# Nanobody substitutions against a FeoA-like domain

The target is a bacterial ferrous iron transporter FeoA-like domain-containing protein: MSSGLPIVKLGTVPIGSRLRLLGYEPTARDYKRKLLAMGLTPGVEILVKRYAPLGDPIEIEVRGFALSLRKEEANALCVSLITGEQE

The starting nanobody, numbered sequentially like the target, is: QVQLVESGGGSVQAGGSLRLSCAASGNTDIILLMGWFRQGPGKEREGVASIFPEVGITYYTDSVKGRFTISQDNAKNTIYLQMNSLKPEDTAMYFCAGARSVRGEVLNPSEMDYWGRGTQVTVSS

Backbone model:
């Protein structure tokens, strides 16, 4: 069985989850410049703060700032769980 | 179109070292994850090590941790596998692979979109 950190969809994890941005999906070109300018640079830690009632937008914290992402923007991010105590 | 070309394979005595290289060319900016996989005689292809090039974060299968190191040359679209303390069970065809996206696991051969032709590594006792 291959081992590795779980890759997850941002909108599927519990509130309070900590994630690391690993990169951008190849179809994310339209969103990448905007998201980088908002501080979503590869390697950054993302904290999931809140889901709106319909699951869109998603509120996250990055570098100490709150950001709201639309579902399409969140899907542009390749992220992994930060599970510090578990592999 | 993406091309992956491996080099550096060969024969070595147990305890020895080899360094594999994989040069990527073509439309390489769409590759999110690159890695090394291997297939031994009579075995299924398995993940060895992978790297997310934009962040430099690496992953290893348990059997190679501490002995193998994946790295990259950020200027040349090239990844490497430094293999130290080689064992006969490391004998395999080693493949470079790349993925445009990753849904779950970073060492899963079925998630890879591009494959090199492979380079043989033979470790004798």
């Amino acid at each position: 069985m291959s081992s590795g950190l779980p890759i997850v969809k941002l909108g599927t994890v519990p509130i309070g989850s900590r994630l690391r941005l690993l990169g951008y999906e190849p179809t994310a070109r339209d969103y990448k410049r905007k998201l980088l300018a908002m501080g979503l640079t590869p390697g950054v830690e993302i904290l999931v703060k809140r889901y709106a009632p319909l699951g869109d937008p998603i509120e996250i914290e990055v570098r100490g700032f709150a950001l709201s992402l639309r579902k399409e923007e969140a899907n542009a991010l390749c992220v992994s769980l930060i599970t510090g105590e578990q592999e | 179109q993406v091309q992956l070309v491996e080099s550096g394979g060969g024969s070595v005595q147990a305890g020895g070292s080899l360094r594999l290289s994989c040069a990527a060319s073509g439309n390489t900016d769409i590759i999110l994850l690159m890695g090394w996989f291997r297939q031994g005689p009579g075995k299924e292809r398995e993940g060895v090590a992978s790297i997310f090039p934009e962040v430099g974060i690496t992953y290893y299968t348990d059997s190679v941790k501490g002995r193998f190191t994946i790295s990259q040359d950020n200027a040349k679209n090239t990844i490497y596998l430094q293999m130290n303390s080689l064992k006969p069970e490391d004998t395999a065809m080693y493949f470079c692979a790349g993925a445009r996206s990753v849904r779950g696991e970073v060492l899963n051969p079925s998630e890879m979109d591009y494959w090199g032709r492979g380079t043989q590594v033979t470790v004798s006792s």

Every structure and binding effect here comes from computer prediction, not measurement.

## Variant 1

What happens when the nanobody's isoleucine 30, in CDR1, is changed to glutamate?

The modelled interaction gets far stronger, making this variant the incumbent. It has a credible binding pose, which the starting design lacks. Glu30 forms no lasting contact with the target, so direct contacts do not explain the gain.

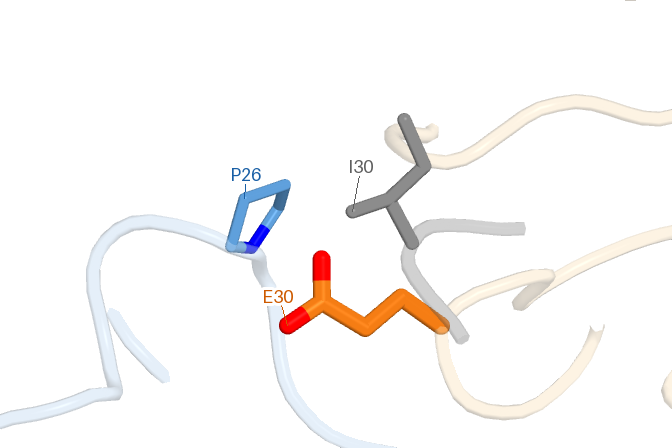
Isoleucine 30 to glutamate near target Pro26, with the old side chain gray, the new one orange and target residues blue. These views use one predicted model apiece and draw its polar contacts as dashes; the text goes by what most predictions agree on, which may be fewer bonds.

## Variant 2

How does isoleucine 57 to valine (CDR2) fare alongside valine 102 to asparagine and leucine 107 to threonine (CDR3)?

This is a far poorer predicted binder, with no reliable pose. In the incumbent, Ile57 rests against target Arg20 and Leu22, Val102 meets target Ile7, and Leu107 grazes target Ser2. Each replacement offers less nonpolar surface, which may matter.

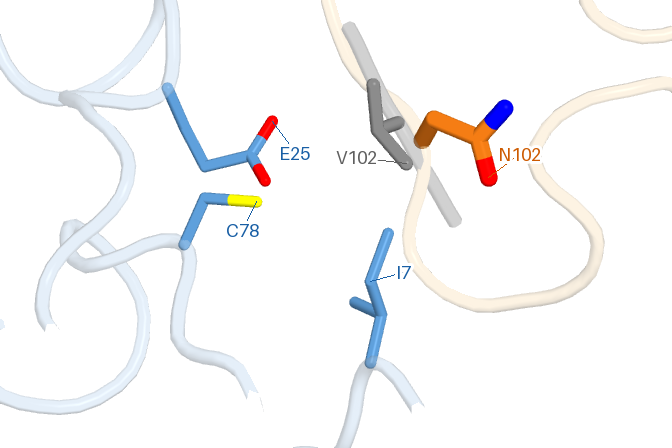
Valine 102 to asparagine, with target Ile7, Glu25 and Cys78.

## Variant 3

What follows from leucine 32 to phenylalanine, glutamate 54 to methionine, arginine 100 to valine and serine 101 to tyrosine?

The set is predicted to be strongly deleterious, leaving placement uncertain. It alters contacts in every CDR: Leu32 with target Gly23 and Cys78, Glu54 with target Pro42, Arg100 with target Pro26, and Ser101's hydrogen bond to target Glu25. No single culprit emerges.

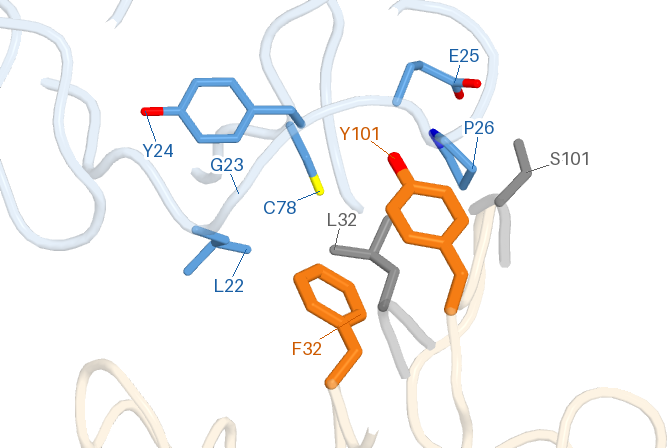
Leucine 32 to phenylalanine and serine 101 to tyrosine, with target Leu22 through Pro26 and Cys78.

## Variant 4

What does leucine 32 to valine do alone?

The modelled interaction gets much weaker, and the pose becomes unreliable. Leu32 lies against the target's strand residues Gly23 and Cys78. Glycine has no side chain to meet a partner halfway, so leucine's reach and shape probably suit this spot better than the shorter valine.

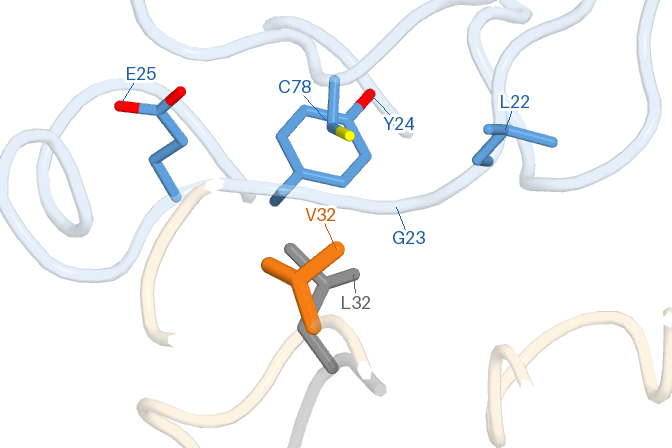
Leucine 32 to valine, with target Leu22 through Glu25 and Cys78.

## Variant 5

How do tyrosine 59 to phenylalanine, valine 102 to threonine and leucine 107 to isoleucine perform together?

They come out far behind in the prediction, without a settled pose. The incumbent's Tyr59 lines target Ser3, Gly4 and Leu5, hydrogen bonding to the Leu5 backbone. Phenylalanine lacks its hydroxyl, while threonine puts a polar group where Val102 meets target Ile7. Either could be costly.

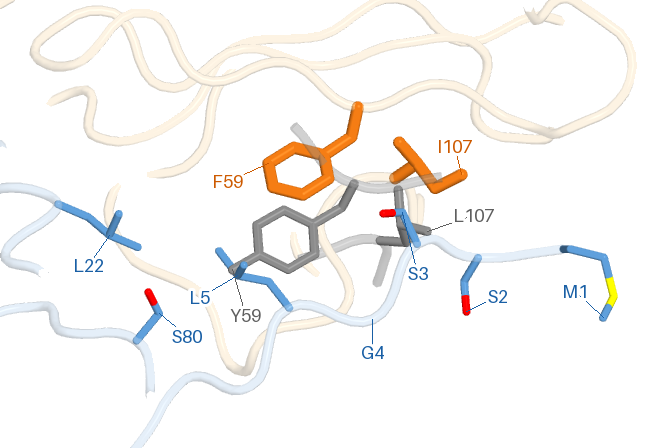
Tyrosine 59 to phenylalanine and leucine 107 to isoleucine, with target Met1 through Leu5, Leu22 and Ser80.

## Variant 6

What is the effect of phenylalanine 52 to leucine, tyrosine 59 to serine and leucine 107 to valine?

The variant is far inferior by the computed score and has no dependable placement. The incumbent's Phe52, in CDR2, spans target Ile7, Leu22 and Cys78. Leucine may cover this nonpolar patch less fully, and Ser59 may fall short of the target backbone.

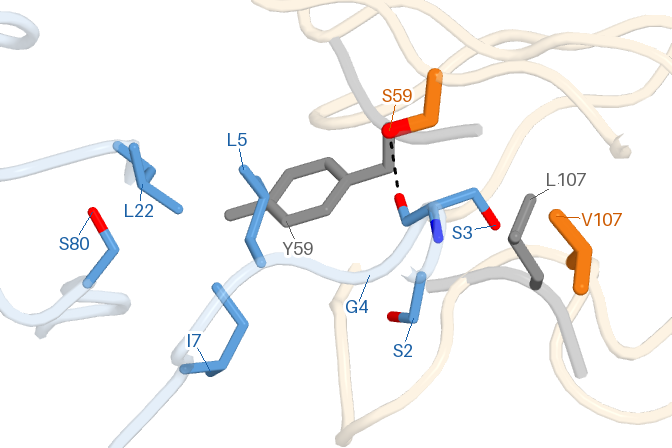
Tyrosine 59 to serine and leucine 107 to valine, with target Ser2 through Leu5, Ile7, Leu22 and Ser80.

## Variant 7

Within CDR3, what comes of arginine 100 to glutamine, glycine 104 to tyrosine and valine 106 to tyrosine?

Predicted binding falls sharply, and no convincing pose remains. Gly104 brushes target Ile7 and Val106 presses against it, so two added rings could crowd that loop. Replacing Arg100, which meets target Pro26, may also contribute.

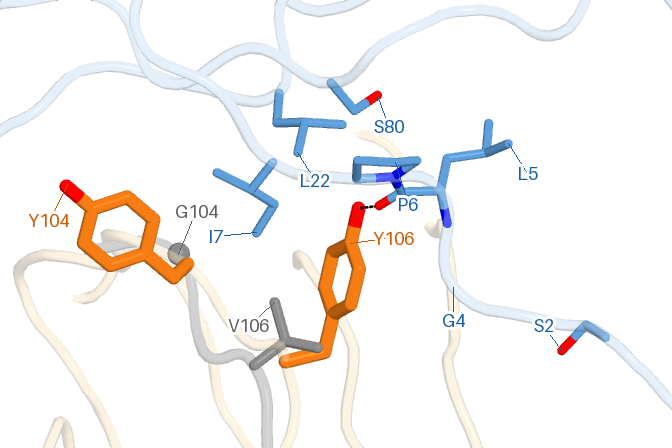
Valine 106 to tyrosine and glycine 104 to tyrosine, with target residues including Gly4 through Ile7.

## Variant 8

What about phenylalanine 52 to glutamine, arginine 100 to tryptophan and valine 102 to asparagine?

This is a much poorer predicted binder whose placement is unresolved. Polar amides replace two nonpolar side chains touching target Ile7, plausibly a bad match. Tryptophan's separate effect beside target Pro26 is unknown.

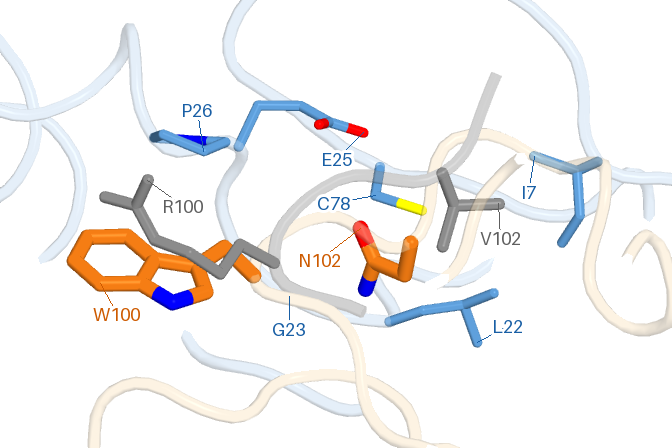
Arginine 100 to tryptophan and valine 102 to asparagine, laid onto the incumbent's pose, with target residues including Ile7 and Pro26.

## Variant 9

How does the nanobody respond to leucine 32 to isoleucine, glutamate 54 to aspartate, valine 55 to leucine and tyrosine 59 to serine?

The modelled interaction weakens greatly, with no trustworthy pose. Val55 normally sits against target Leu22 and Pro42, the latter shared with Glu54. The substitutions at 32, 54 and 55 preserve chemistry but alter shape, which may spoil the fit. Losing Tyr59's reach could also be responsible.

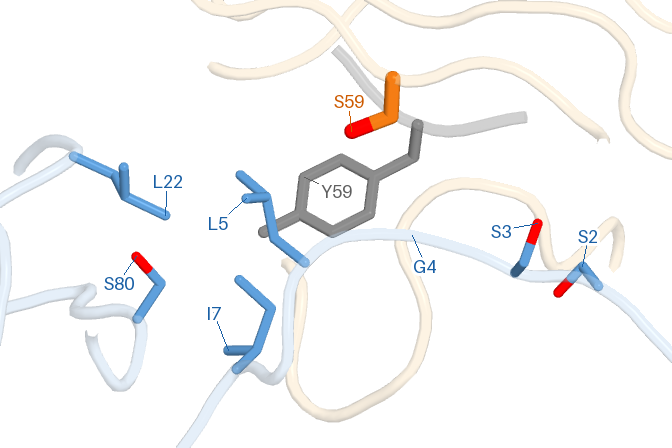
Tyrosine 59 to serine, with target Ser2 through Leu5, Ile7, Leu22 and Ser80.

## Variant 10

Where do isoleucine 57 to glutamate, valine 102 to tyrosine, glutamate 105 to asparagine and valine 106 to proline leave the design?

It comes out behind in the prediction, though a pose persists. Glu57 keeps target Leu22, loses Arg20 and hydrogen bonds to the Leu5 backbone. Tyr102 touches target Ile7 and Cys78, and its backbone bonds to Glu25. Pro106 retains target Ile7, while position 105 still has no stable partner. Binder Thr58 gains a backbone bond with target Gly4, and Tyr59 reaches Ile7. These added contacts leave the decline unexplained.

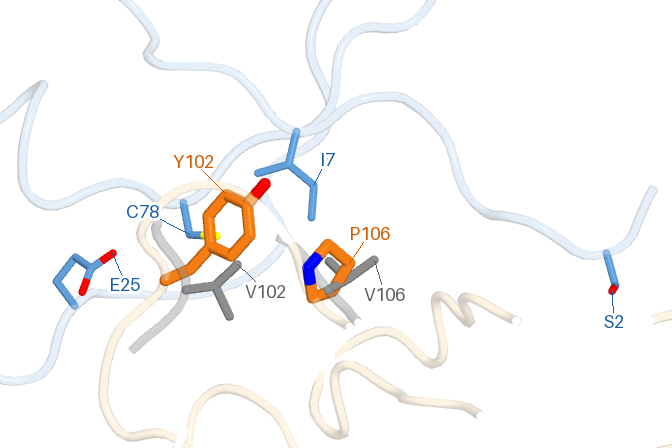
Valine 102 to tyrosine and valine 106 to proline, with target Ser2, Ile7, Glu25 and Cys78.

## Variant 11

What results from isoleucine 57 to glutamate, tyrosine 59 to arginine, arginine 103 to valine and methionine 112 to tyrosine?

This is a better predicted binder and becomes the incumbent. Arg59, a long hydrogen bond donor like tyrosine, keeps the bond to the target's Leu5 backbone and the contact with Gly4. Glu57 retains target Leu22 but not Arg20. Val103 gains contact with target Lys9, which may have repelled the former arginine. Position 112 remains without a steady contact.

The unchanged Glu54 adds a salt bridge with target Lys32 and a hydrogen bond to the Tyr24 backbone, while Ser101 now nestles against target Glu25. Credit cannot go to any one substitution.

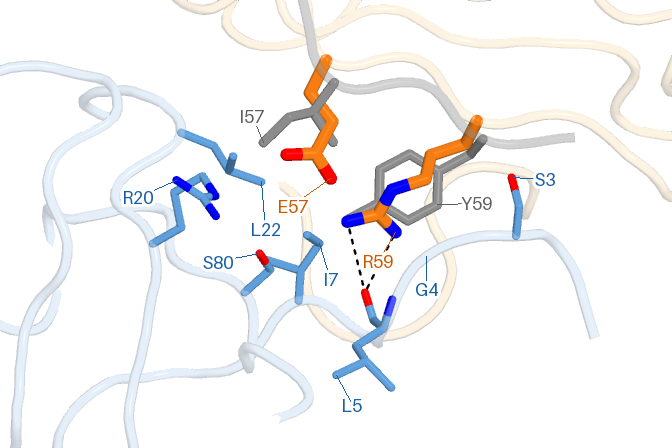
Tyrosine 59 to arginine and isoleucine 57 to glutamate, with target residues including Gly4, Leu5, Arg20 and Leu22.

## Variant 12

How do glutamate 54 to proline, arginine 100 to methionine, serine 101 to glycine and valine 103 to threonine compare?

Together they are predicted to be highly deleterious, and the pose is no longer credible. Proline cannot reproduce Glu54's bonds to target Lys32 and Tyr24, a plausible cause. However, the CDR3 residues meeting target Pro26, Glu25 and Lys9 change too.

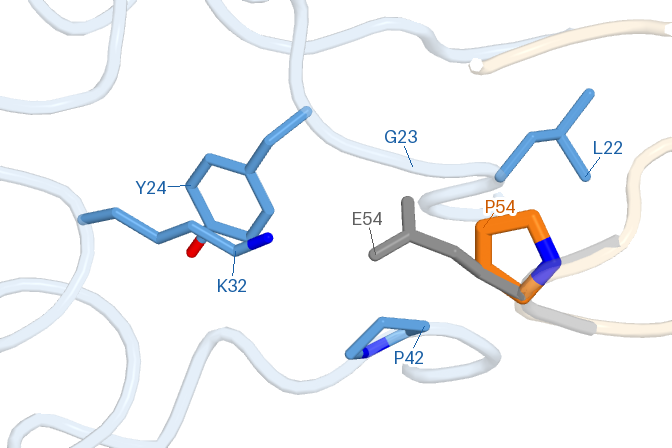
Glutamate 54 to proline, laid onto the incumbent's pose, with target Leu22 through Tyr24, Lys32 and Pro42.

## Variant 13

What happens with threonine 28 to isoleucine and leucine 33 to valine in CDR1, plus valine 106 to proline?

The variant comes out ahead in the prediction and takes over as incumbent. Positions 28 and 33 make no persistent target contact before or after, and Pro106 meets target Ile7 as valine did. Binder Glu54 gains target Gly23, and Ser101 returns to hydrogen bonding with target Glu25. The effect may be indirect, through loop shape, although Pro106 also appears in the poorer variant 10.

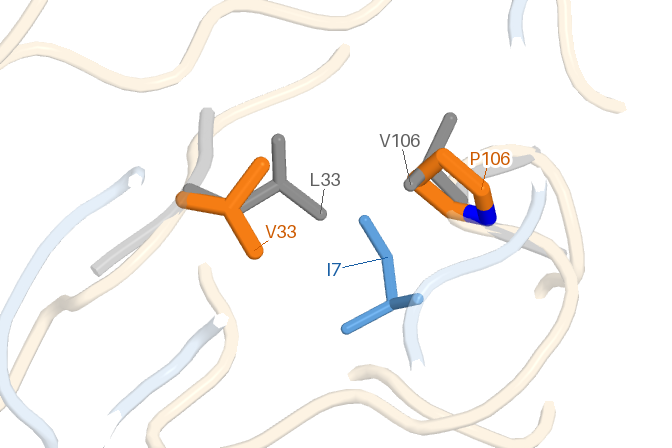
Valine 106 to proline and leucine 33 to valine, with target Ile7.

## Variant 14

What is the outcome of glutamate 30 to arginine, arginine 59 to tyrosine, glutamate 105 to leucine and proline 106 to valine?

The modelled interaction gets far weaker. Arg30 sits more firmly on target Pro26, but Tyr59 lacks the bond to target Leu5, Val106 only skims Ile7, and Leu105 grazes Gly4 instead of Ser2. Binder Phe52 loses target Cys78, and Glu54 loses Gly23 and its Tyr24 bond. Tyr59 made the Leu5 bond earlier, so its fit seems to depend on context.

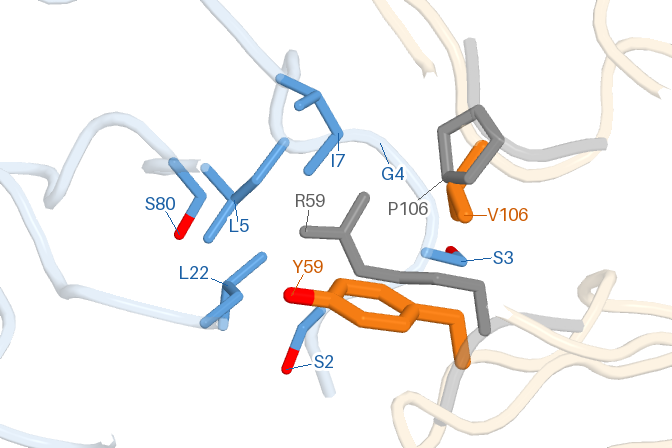
Arginine 59 to tyrosine and proline 106 to valine, with target Ser2 through Leu5, Ile7, Leu22 and Ser80.

## Variant 15

How does phenylalanine 52 to valine fare with arginine 59 to valine and valine 102 to tryptophan?

The combination is much inferior by the computed score, with no clear placement. Val52 offers less surface to target Ile7, Leu22 and Cys78, and Val59's side chain cannot hydrogen bond to target Leu5. Trp102 may also crowd target Ile7.

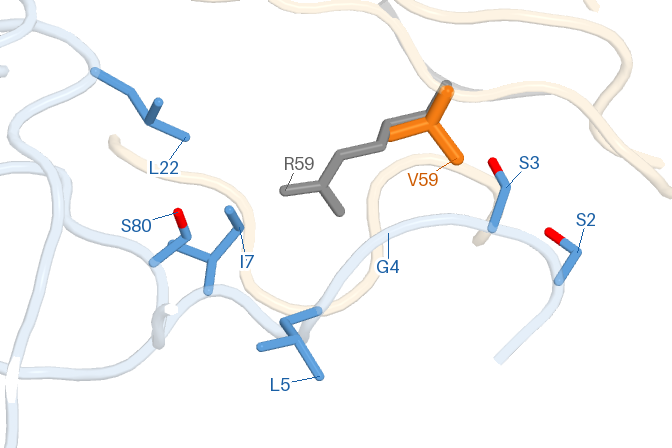
Arginine 59 to valine, laid onto the incumbent's pose, with target Ser2 through Leu5, Ile7, Leu22 and Ser80.

## Variant 16

What does glutamate 105 to leucine do by itself?

It is predicted to be deleterious. Glu105 only brushes target Ser2, and leucine makes no stable contact. Yet binder Phe52, Glu54 and Val103 lose their contacts with target Cys78, Gly23 and Lys9, respectively. This suggests that glutamate supports the interface indirectly.

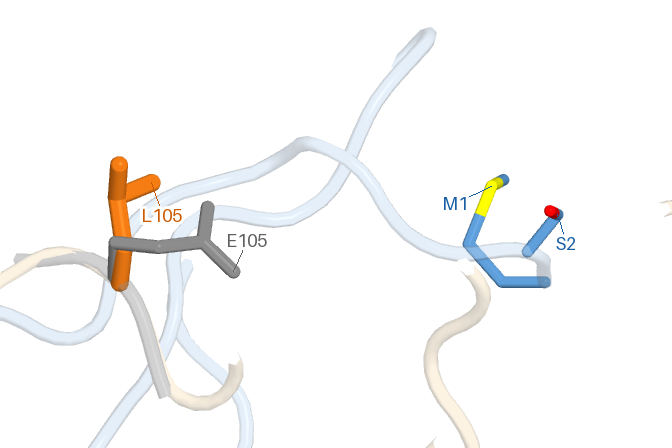
Glutamate 105 to leucine, with target Met1 and Ser2.

## What the predictions favor

The best design is variant 13, which also carries the substitutions of variants 1 and 11. It has a confidently modelled interface and is a far better predicted binder than the start: QVQLVESGGGSVQAGGSLRLSCAASGNIDEILVMGWFRQGPGKEREGVASIFPEVGETRYTDSVKGRFTISQDNAKNTIYLQMNSLKPEDTAMYFCAGARSVVGEPLNPSEYDYWGRGTQVTVSS

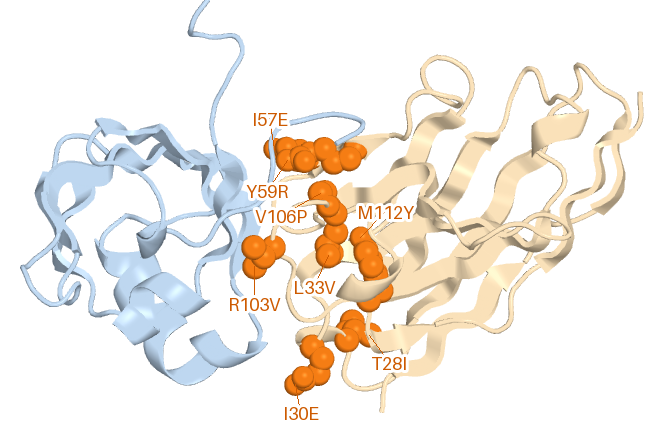
The final complex, with the target pale blue, the nanobody pale orange and side chains differing from the start as orange spheres.

The predictions favor nonpolar cover for the target's Ile7, Leu22, Gly23 and Cys78, supplied by binder Leu32, Phe52, Val55, Val102 and Pro106, with Glu57 also resting on Leu22. Binder Arg100 and Val103 extend the packing to target Pro26 and Lys9.

Around this patch they favor well-placed polar partners: an acid at binder position 54 for target Lys32 and the Tyr24 backbone, a long donor at 59 for the Leu5 backbone, and serine at 101 for Glu25. Binder Gly104 adds a backbone hydrogen bond with target Ile7.

Single substitutions support keeping Leu32, Glu30 and Glu105, although the two glutamates hardly touch the target. On the less certain evidence of combined substitutions, the predictions disfavor shrinking Phe52, shortening position 59, replacing Glu54 or Arg100, and putting polar or bulky side chains beside target Ile7.